Student: The target is a ribonuclease P protein component from an unclassified Nitrosomonadales bacterium: MLREDGFDHVVHAENIADKYFKIFFVRNGRKNARLGIIAGKRTLPGAVQRNRVKRAIREAFRQHRIKAQQIDLVVMVRCADSTAAKSEELKTLFSRVEDRCANL

The starting minibinder is: MEEIIEEFLEDIQMIVEEVQENPGEESGVTRVSIGKMIARTALPYLREEYEENPDDEEAVRRIRRSLRRLFRLIKELRELEEELEEQ

This is the structural model for those sequences.
């Protein structure tokens, strides 16, 4: 294992996942969260499907308190079935990310 | 160990592809930033695999291939970052 020199030198991302999504996240030094979305053509060949799932992820993010946290996060779509209404799965994952970042 | 390293490499690959295919999207900087941090996470696993199997020629070859792929992906992320900064 590499020696840790403290947070000054090394920052790395954590992740959590379920069947539909994988979320990478790291604390940032900003006022608000930043969201990135990965909905690749290999997972979702149709552009309409990709746009629909991206819109759903943005809406779930907008509705969640995580948007006000100091977190950078990237949501990666893992399977084609992710275009269905998976708002509860996203809400749960965002809450888990928030809990992981709130460690005292 | 091999599965974890492959998963990191695939995750970075997907980030690179997403940024390349969607150059105008607002979140490009966030995706590249996280891609770079995933790469930093992968390095300790490669070092640990080598330290566990330093005399296993097959394992060393796999580690070298993974390192070459990782550095290629890091180079691609840096090029994408530079392009985004020009916007």

Where do they meet?

Tutor: Mainly on the target's strands, around F24, I38, V74 and M76, with charged K22, R42, K54 and D72 nearby and a loop spanning V10 to A13. The binder uses its first two helices. All structures and changes in binding here are computed, not measured.

Student: What is the predicted effect of the binder substitution E17D?

Tutor: Unfavourable: binding suffers. E17, in helix 1, forms a salt bridge with the target's R42. Aspartate keeps the charge but loses the bridge, probably because it is shorter.

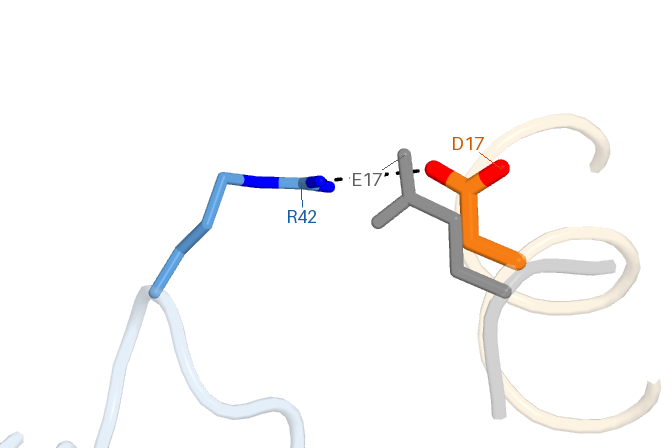
E17D near the target's R42, with the old side chain gray, the new one orange and target residues blue. In every panel, a dashed line is a polar contact in that particular model; the discussion ignores those that don't recur across predictions.

Student: Are D11N, E18R, E25K and I38A together expected to increase affinity?

Tutor: No, a large decrease is expected. Originally, D11 pairs with the target's K22, E18 and E25 with its K54, and the binder's I38 touches its F24. Removing or reversing those charges could be costly, but the variant has no reliable placement, and no single substitution can be blamed.

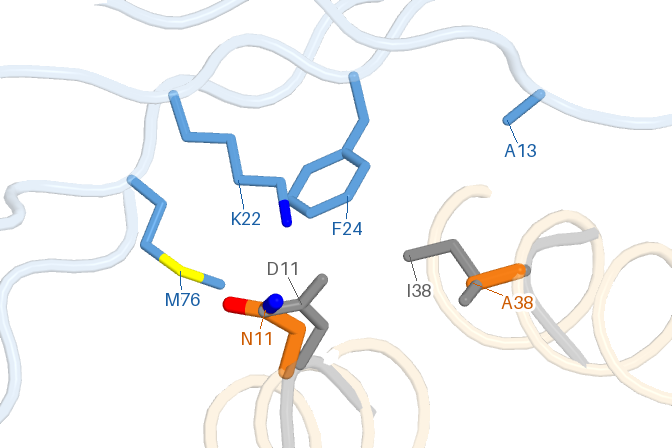
D11N and I38A, laid onto the earlier pose, near the target's K22, F24 and M76.

Student: Would you expect T30V to destabilise the complex?

Tutor: No, it is likely stabilised, and this becomes the running best. Both side chains, in helix 2, rest against the target's R34 and D72. Swapping a hydroxyl for a methyl plausibly suits a partly buried spot.

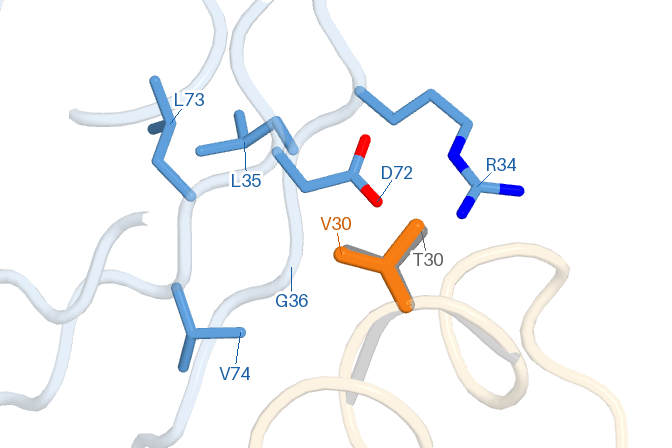
T30V beside the target's R34 and D72.

Student: Briefly: D11L, S27Y, I38M and R40F, and predicted binding?

Tutor: They impair it greatly. L11 still touches the target's F24 and M76 but cannot pair with its K22. M38 keeps the F24 contact, while Y27 and F40 offer little. The binder's R31 also loses its hydrogen bond to the backbone of target I37. Any of these may contribute.

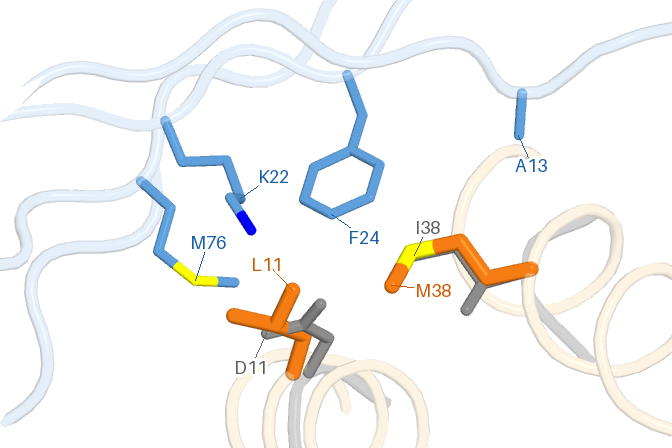
D11L and I38M near the target's K22, F24 and M76.

Student: Would you expect E10K, E17A, N22Q and S33F to loosen the binder's hold?

Tutor: Yes, the predicted hold loosens. Q22 gains a hydrogen bond to the target's K54 and F33 meets its V26, but both salt bridges to its R42 vanish. The losses apparently outweigh the gains.

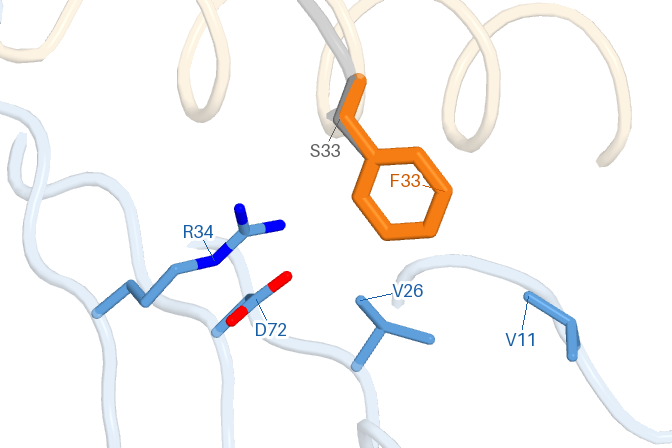
S33F near the target's V11, V26 and D72.

Student: How would you characterise the effect of E81Q?

Tutor: Neutral: predicted binding is essentially unaltered. Neither side chain at this helix 3 position makes steady contact with the target. The running best still carries only T30V.

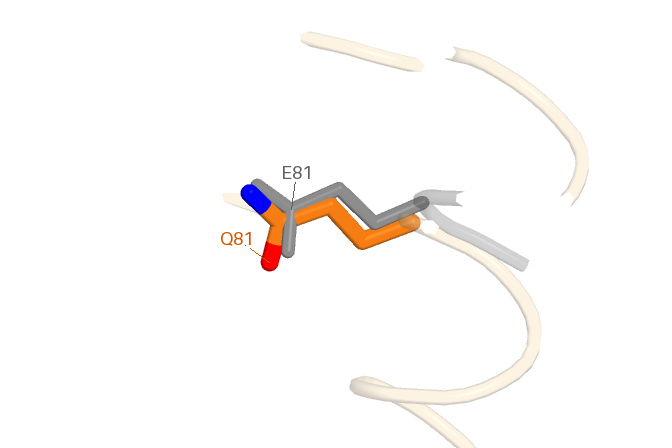
E81Q, with no target residue close enough to draw.

Student: Is E17T expected to increase affinity?

Tutor: No, a decrease is expected. The bridge to the target's R42 goes again, as does the binder's E21 contact with target K41. With E17D, this suggests that glutamate's reach and charge both help here.

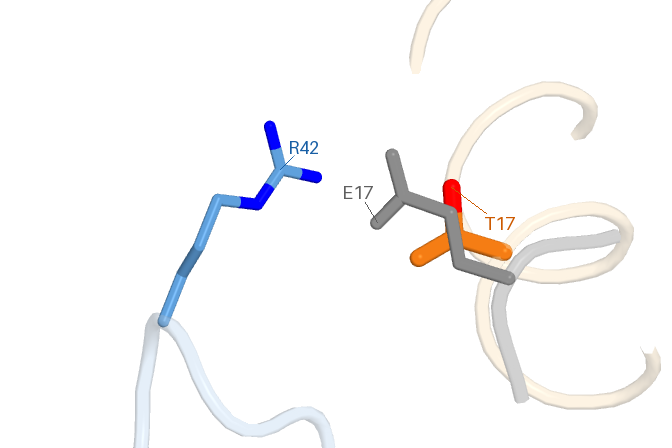
E17T near the target's R42.

Student: Would you expect V30S to destabilise the complex?

Tutor: Yes, it is likely much less stable. Serine loses valine's packing against the target's R34 and D72, and R31's backbone hydrogen bond to the target goes too. Valine, threonine and serine rank in that order, suggesting a need for nonpolar bulk.

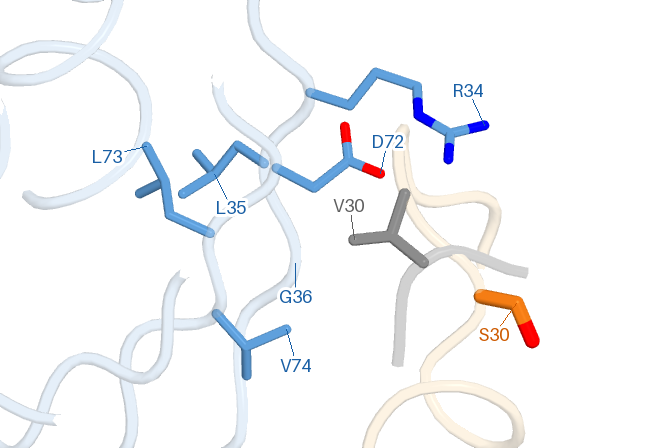
V30S beside the target's R34 and D72.

Student: What about I15R, E18L, E25W and I38Y together?

Tutor: They severely impair predicted binding, leaving no trustworthy pose. They put a charge where I15 meets the target's I38, remove both acidic partners of its K54 and enlarge a side chain against its F24. These effects cannot be separated.

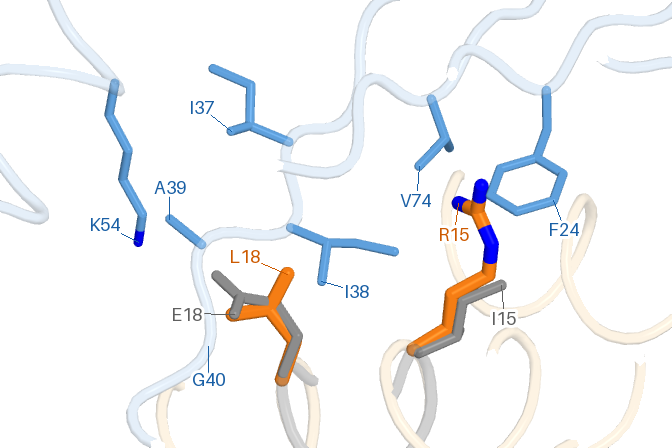
E18L and I15R, laid onto the earlier pose, near the target's I38, K54 and V74.

Student: Would I15Q alone loosen the hold?

Tutor: Yes, drastically in the prediction, and the binder's placement becomes uncertain. I15, in helix 1, lies against the target's I38. That nonpolar surface probably offers a polar amide nothing in return for shedding water.

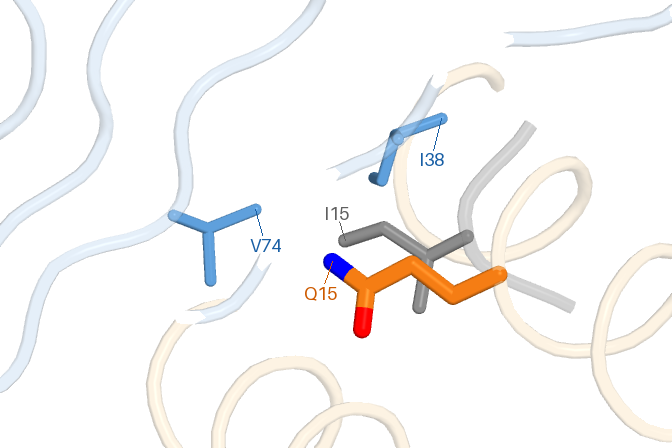
I15Q near the target's I38 and V74.

Student: Characterise the effect of E10V.

Tutor: Neutral: computed binding barely changes, although E10's salt bridge to the target's R42 disappears. E17 may be the more useful partner for that arginine, so salt bridges need not count equally.

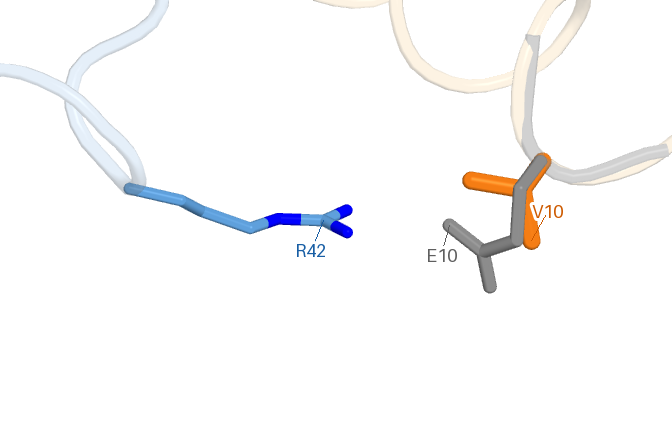
E10V near the target's R42.

Student: Is E7P expected to raise affinity?

Tutor: No, a fall is expected. E7's bridge to the target's K22 is lost, along with E10's to its R42. Proline lacks a backbone amide hydrogen, so it may also distort helix 1.

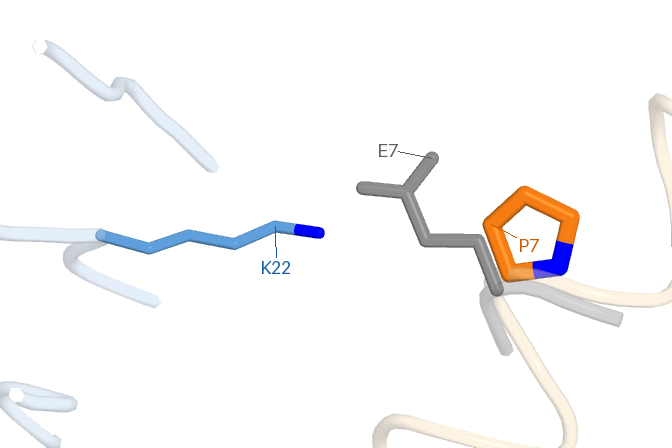
E7P near the target's K22.

Student: Would R31F, I34V, R40G and P44S destabilise the complex?

Tutor: No, it is likely stabilised, and all four helix 2 substitutions join the running best. F31 gives up arginine's hydrogen bond but covers the target's G36, I37, I38 and V74, a nonpolar patch that should suit a ring. V34 keeps most of isoleucine's packing, while G40 and S44 hardly engage. As the pose shifts, the binder's F8 reaches target F24, I15 reaches target M76, and S33 hydrogen-bonds to target D72, though some helix 1 contacts lapse. Credit belongs to the set.

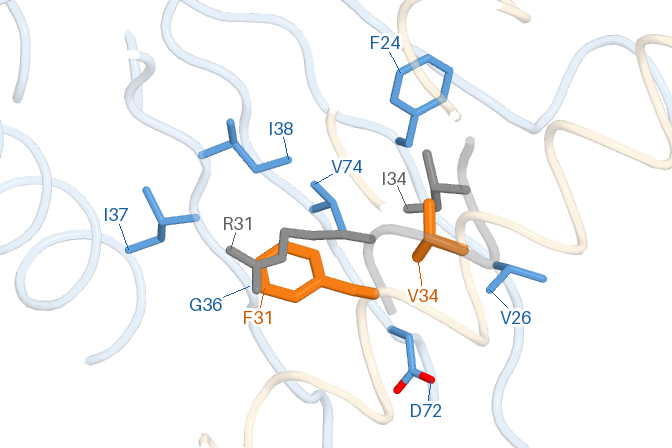
I34V and R31F against the target's F24, G36, I37, I38 and V74.

Student: And E81Q on this new background?

Tutor: No appreciable effect is predicted. Position 81 remains clear of the target, and E81 stays.

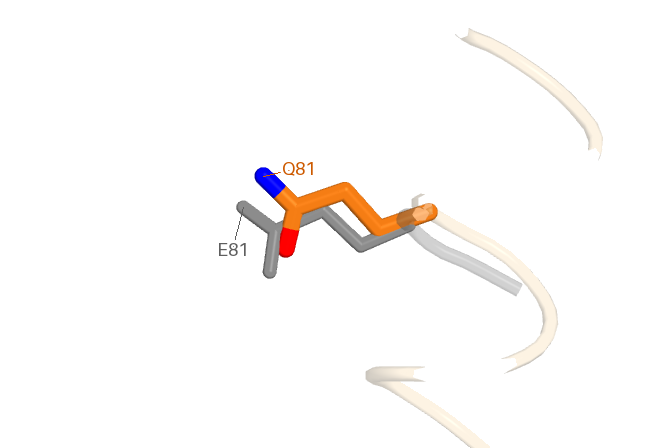
E81Q, with no target residue near enough to show.

Student: Would you expect M37K to loosen the hold?

Tutor: No, the modelled hold is about the same. M37, in helix 2, touches the target's E14, F24 and V26, whereas lysine keeps only V26 and the pose shifts. Methionine's extra contacts seem to add little, but it stays in the running best.

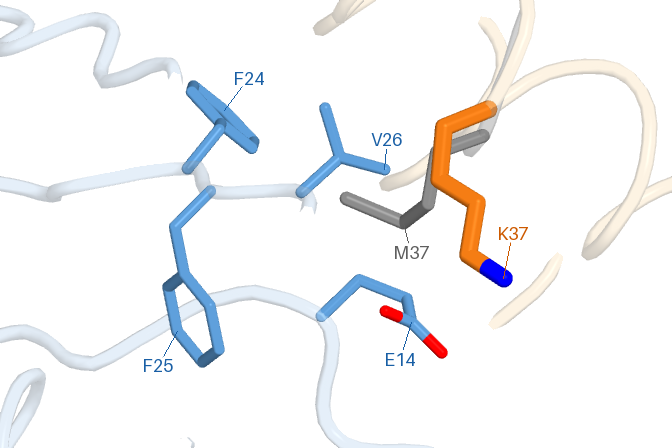
M37K near the target's E14, F24 and V26.

Student: How does E48D affect predicted binding?

Tutor: It leaves it essentially unaltered. E48, further along helix 2, only grazes the target's F7, so there is little for the shorter aspartate to lose.

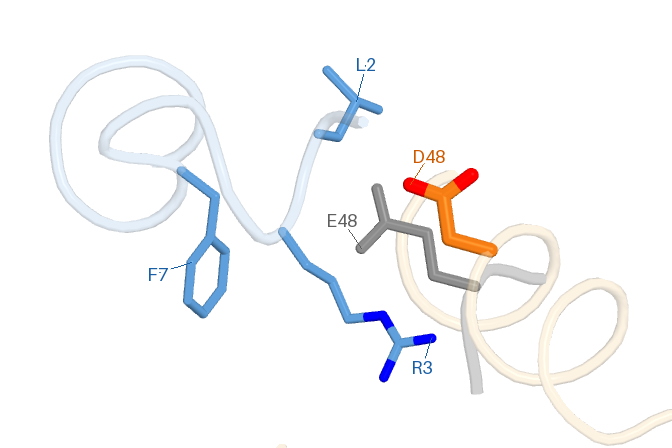
E48D near the target's L2, R3 and F7.

Student: Is E51S expected to increase affinity?

Tutor: No, no real change is expected. Neither side chain, in helix 2, holds a contact with the target. The binder's M37 and T41 newly touch target A13 and H12, without evident benefit. Neither this nor E48D is kept.

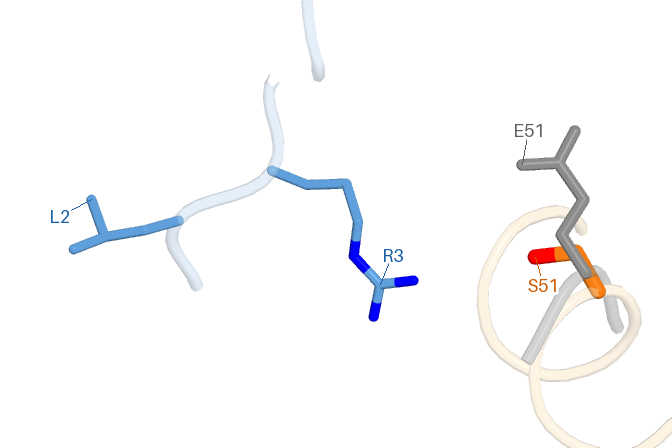
E51S near the target's L2 and R3.

Student: Would M14F, S27G, V30T and G40R destabilise the complex?

Tutor: Yes, it is likely destabilised considerably. F14 trades the target's I38 for its M76, and the binder's D11 and I15 lose M76 while F8 loses target F24, perhaps through crowding. G27 and R40 only brush the target. T30 still packs but undoes an earlier gain, though its share is unknown.

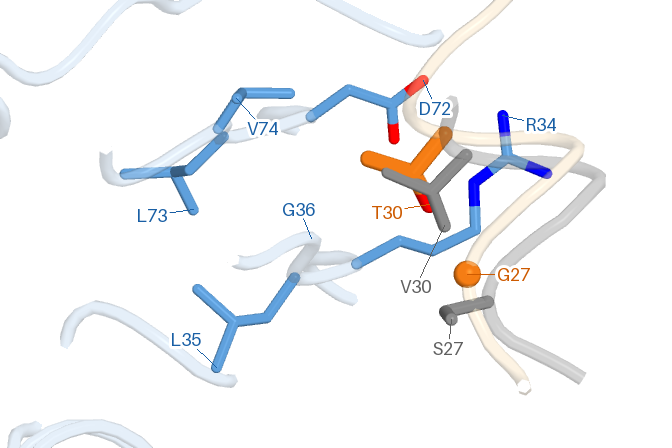
V30T and S27G near the target's R34, L35 and D72.

Student: Briefly: M37A and predicted binding?

Tutor: It improves it, giving a new running best. Methionine touches the target's E14, F24 and V26. In a shifted pose, alanine nestles against its V11, H12, A13 and V26, with a backbone-to-backbone hydrogen bond to A13. The binder's G40 and S44 now hydrogen-bond to target H12, and T41 to the A13 backbone. A small side chain seems to let helix 2 approach the loop, as long methionine and lysine do not.

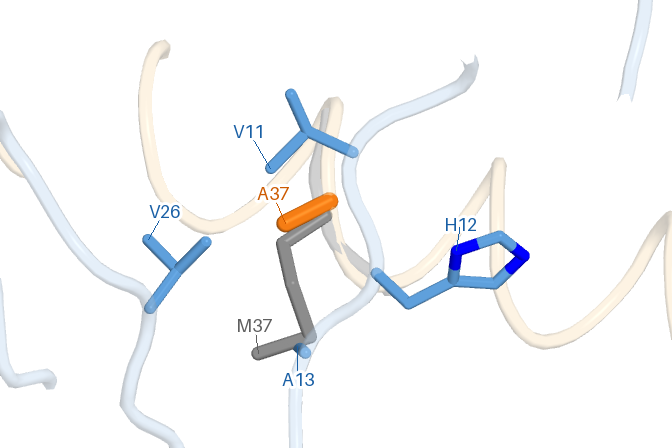
M37A, with the old binder laid onto the new pose, beside the target's V11, H12, A13 and V26.

Student: Which design is best overall?

Tutor: That one, carrying T30V, R31F, I34V, M37A, R40G and P44S. It has a confidently modelled interface and is predicted to bind far better than the start: MEEIIEEFLEDIQMIVEEVQENPGEESGVVFVSVGKAIAGTALSYLREEYEENPDDEEAVRRIRRSLRRLFRLIKELRELEEELEEQ

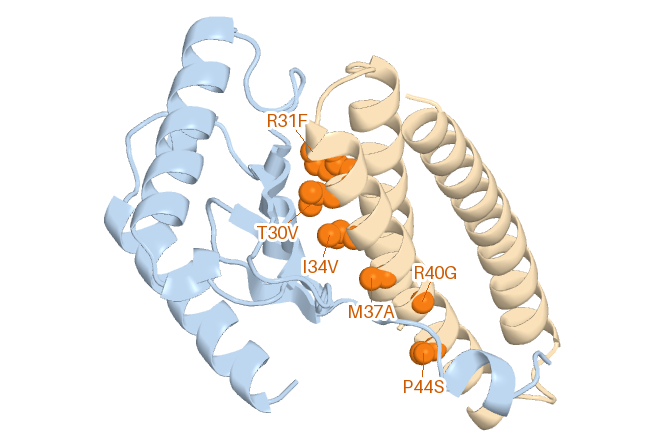
The final complex, with the target pale blue, the binder pale orange and side chains that differ from the start as orange spheres.

Student: So what does this target want from a binder?

Tutor: The predictions favor nonpolar cover for its strands: the binder's I15 against target I38 and M76, V30 against target R34 and D72, and F8 and I38 on target F24. F31 and V34 fill the space around target V74, though their benefit is seen only within a group.

They also favor alanine at binder position 37, where G40, T41 and S44 can then hydrogen-bond to the target's H12 and A13. At the edge, acidic E7 and D11 pair with the target's K22. Glutamate is preferred at 17 in the earlier pose, although its bridge is absent from the final one.

Avoid polar side chains at 15 and 30, long ones at 37 and proline at 7, and be wary of stripping several acidic partners from the target's basic residues. The substitutions tried at binder positions 48, 51 and 81, and valine at 10, make little predicted difference.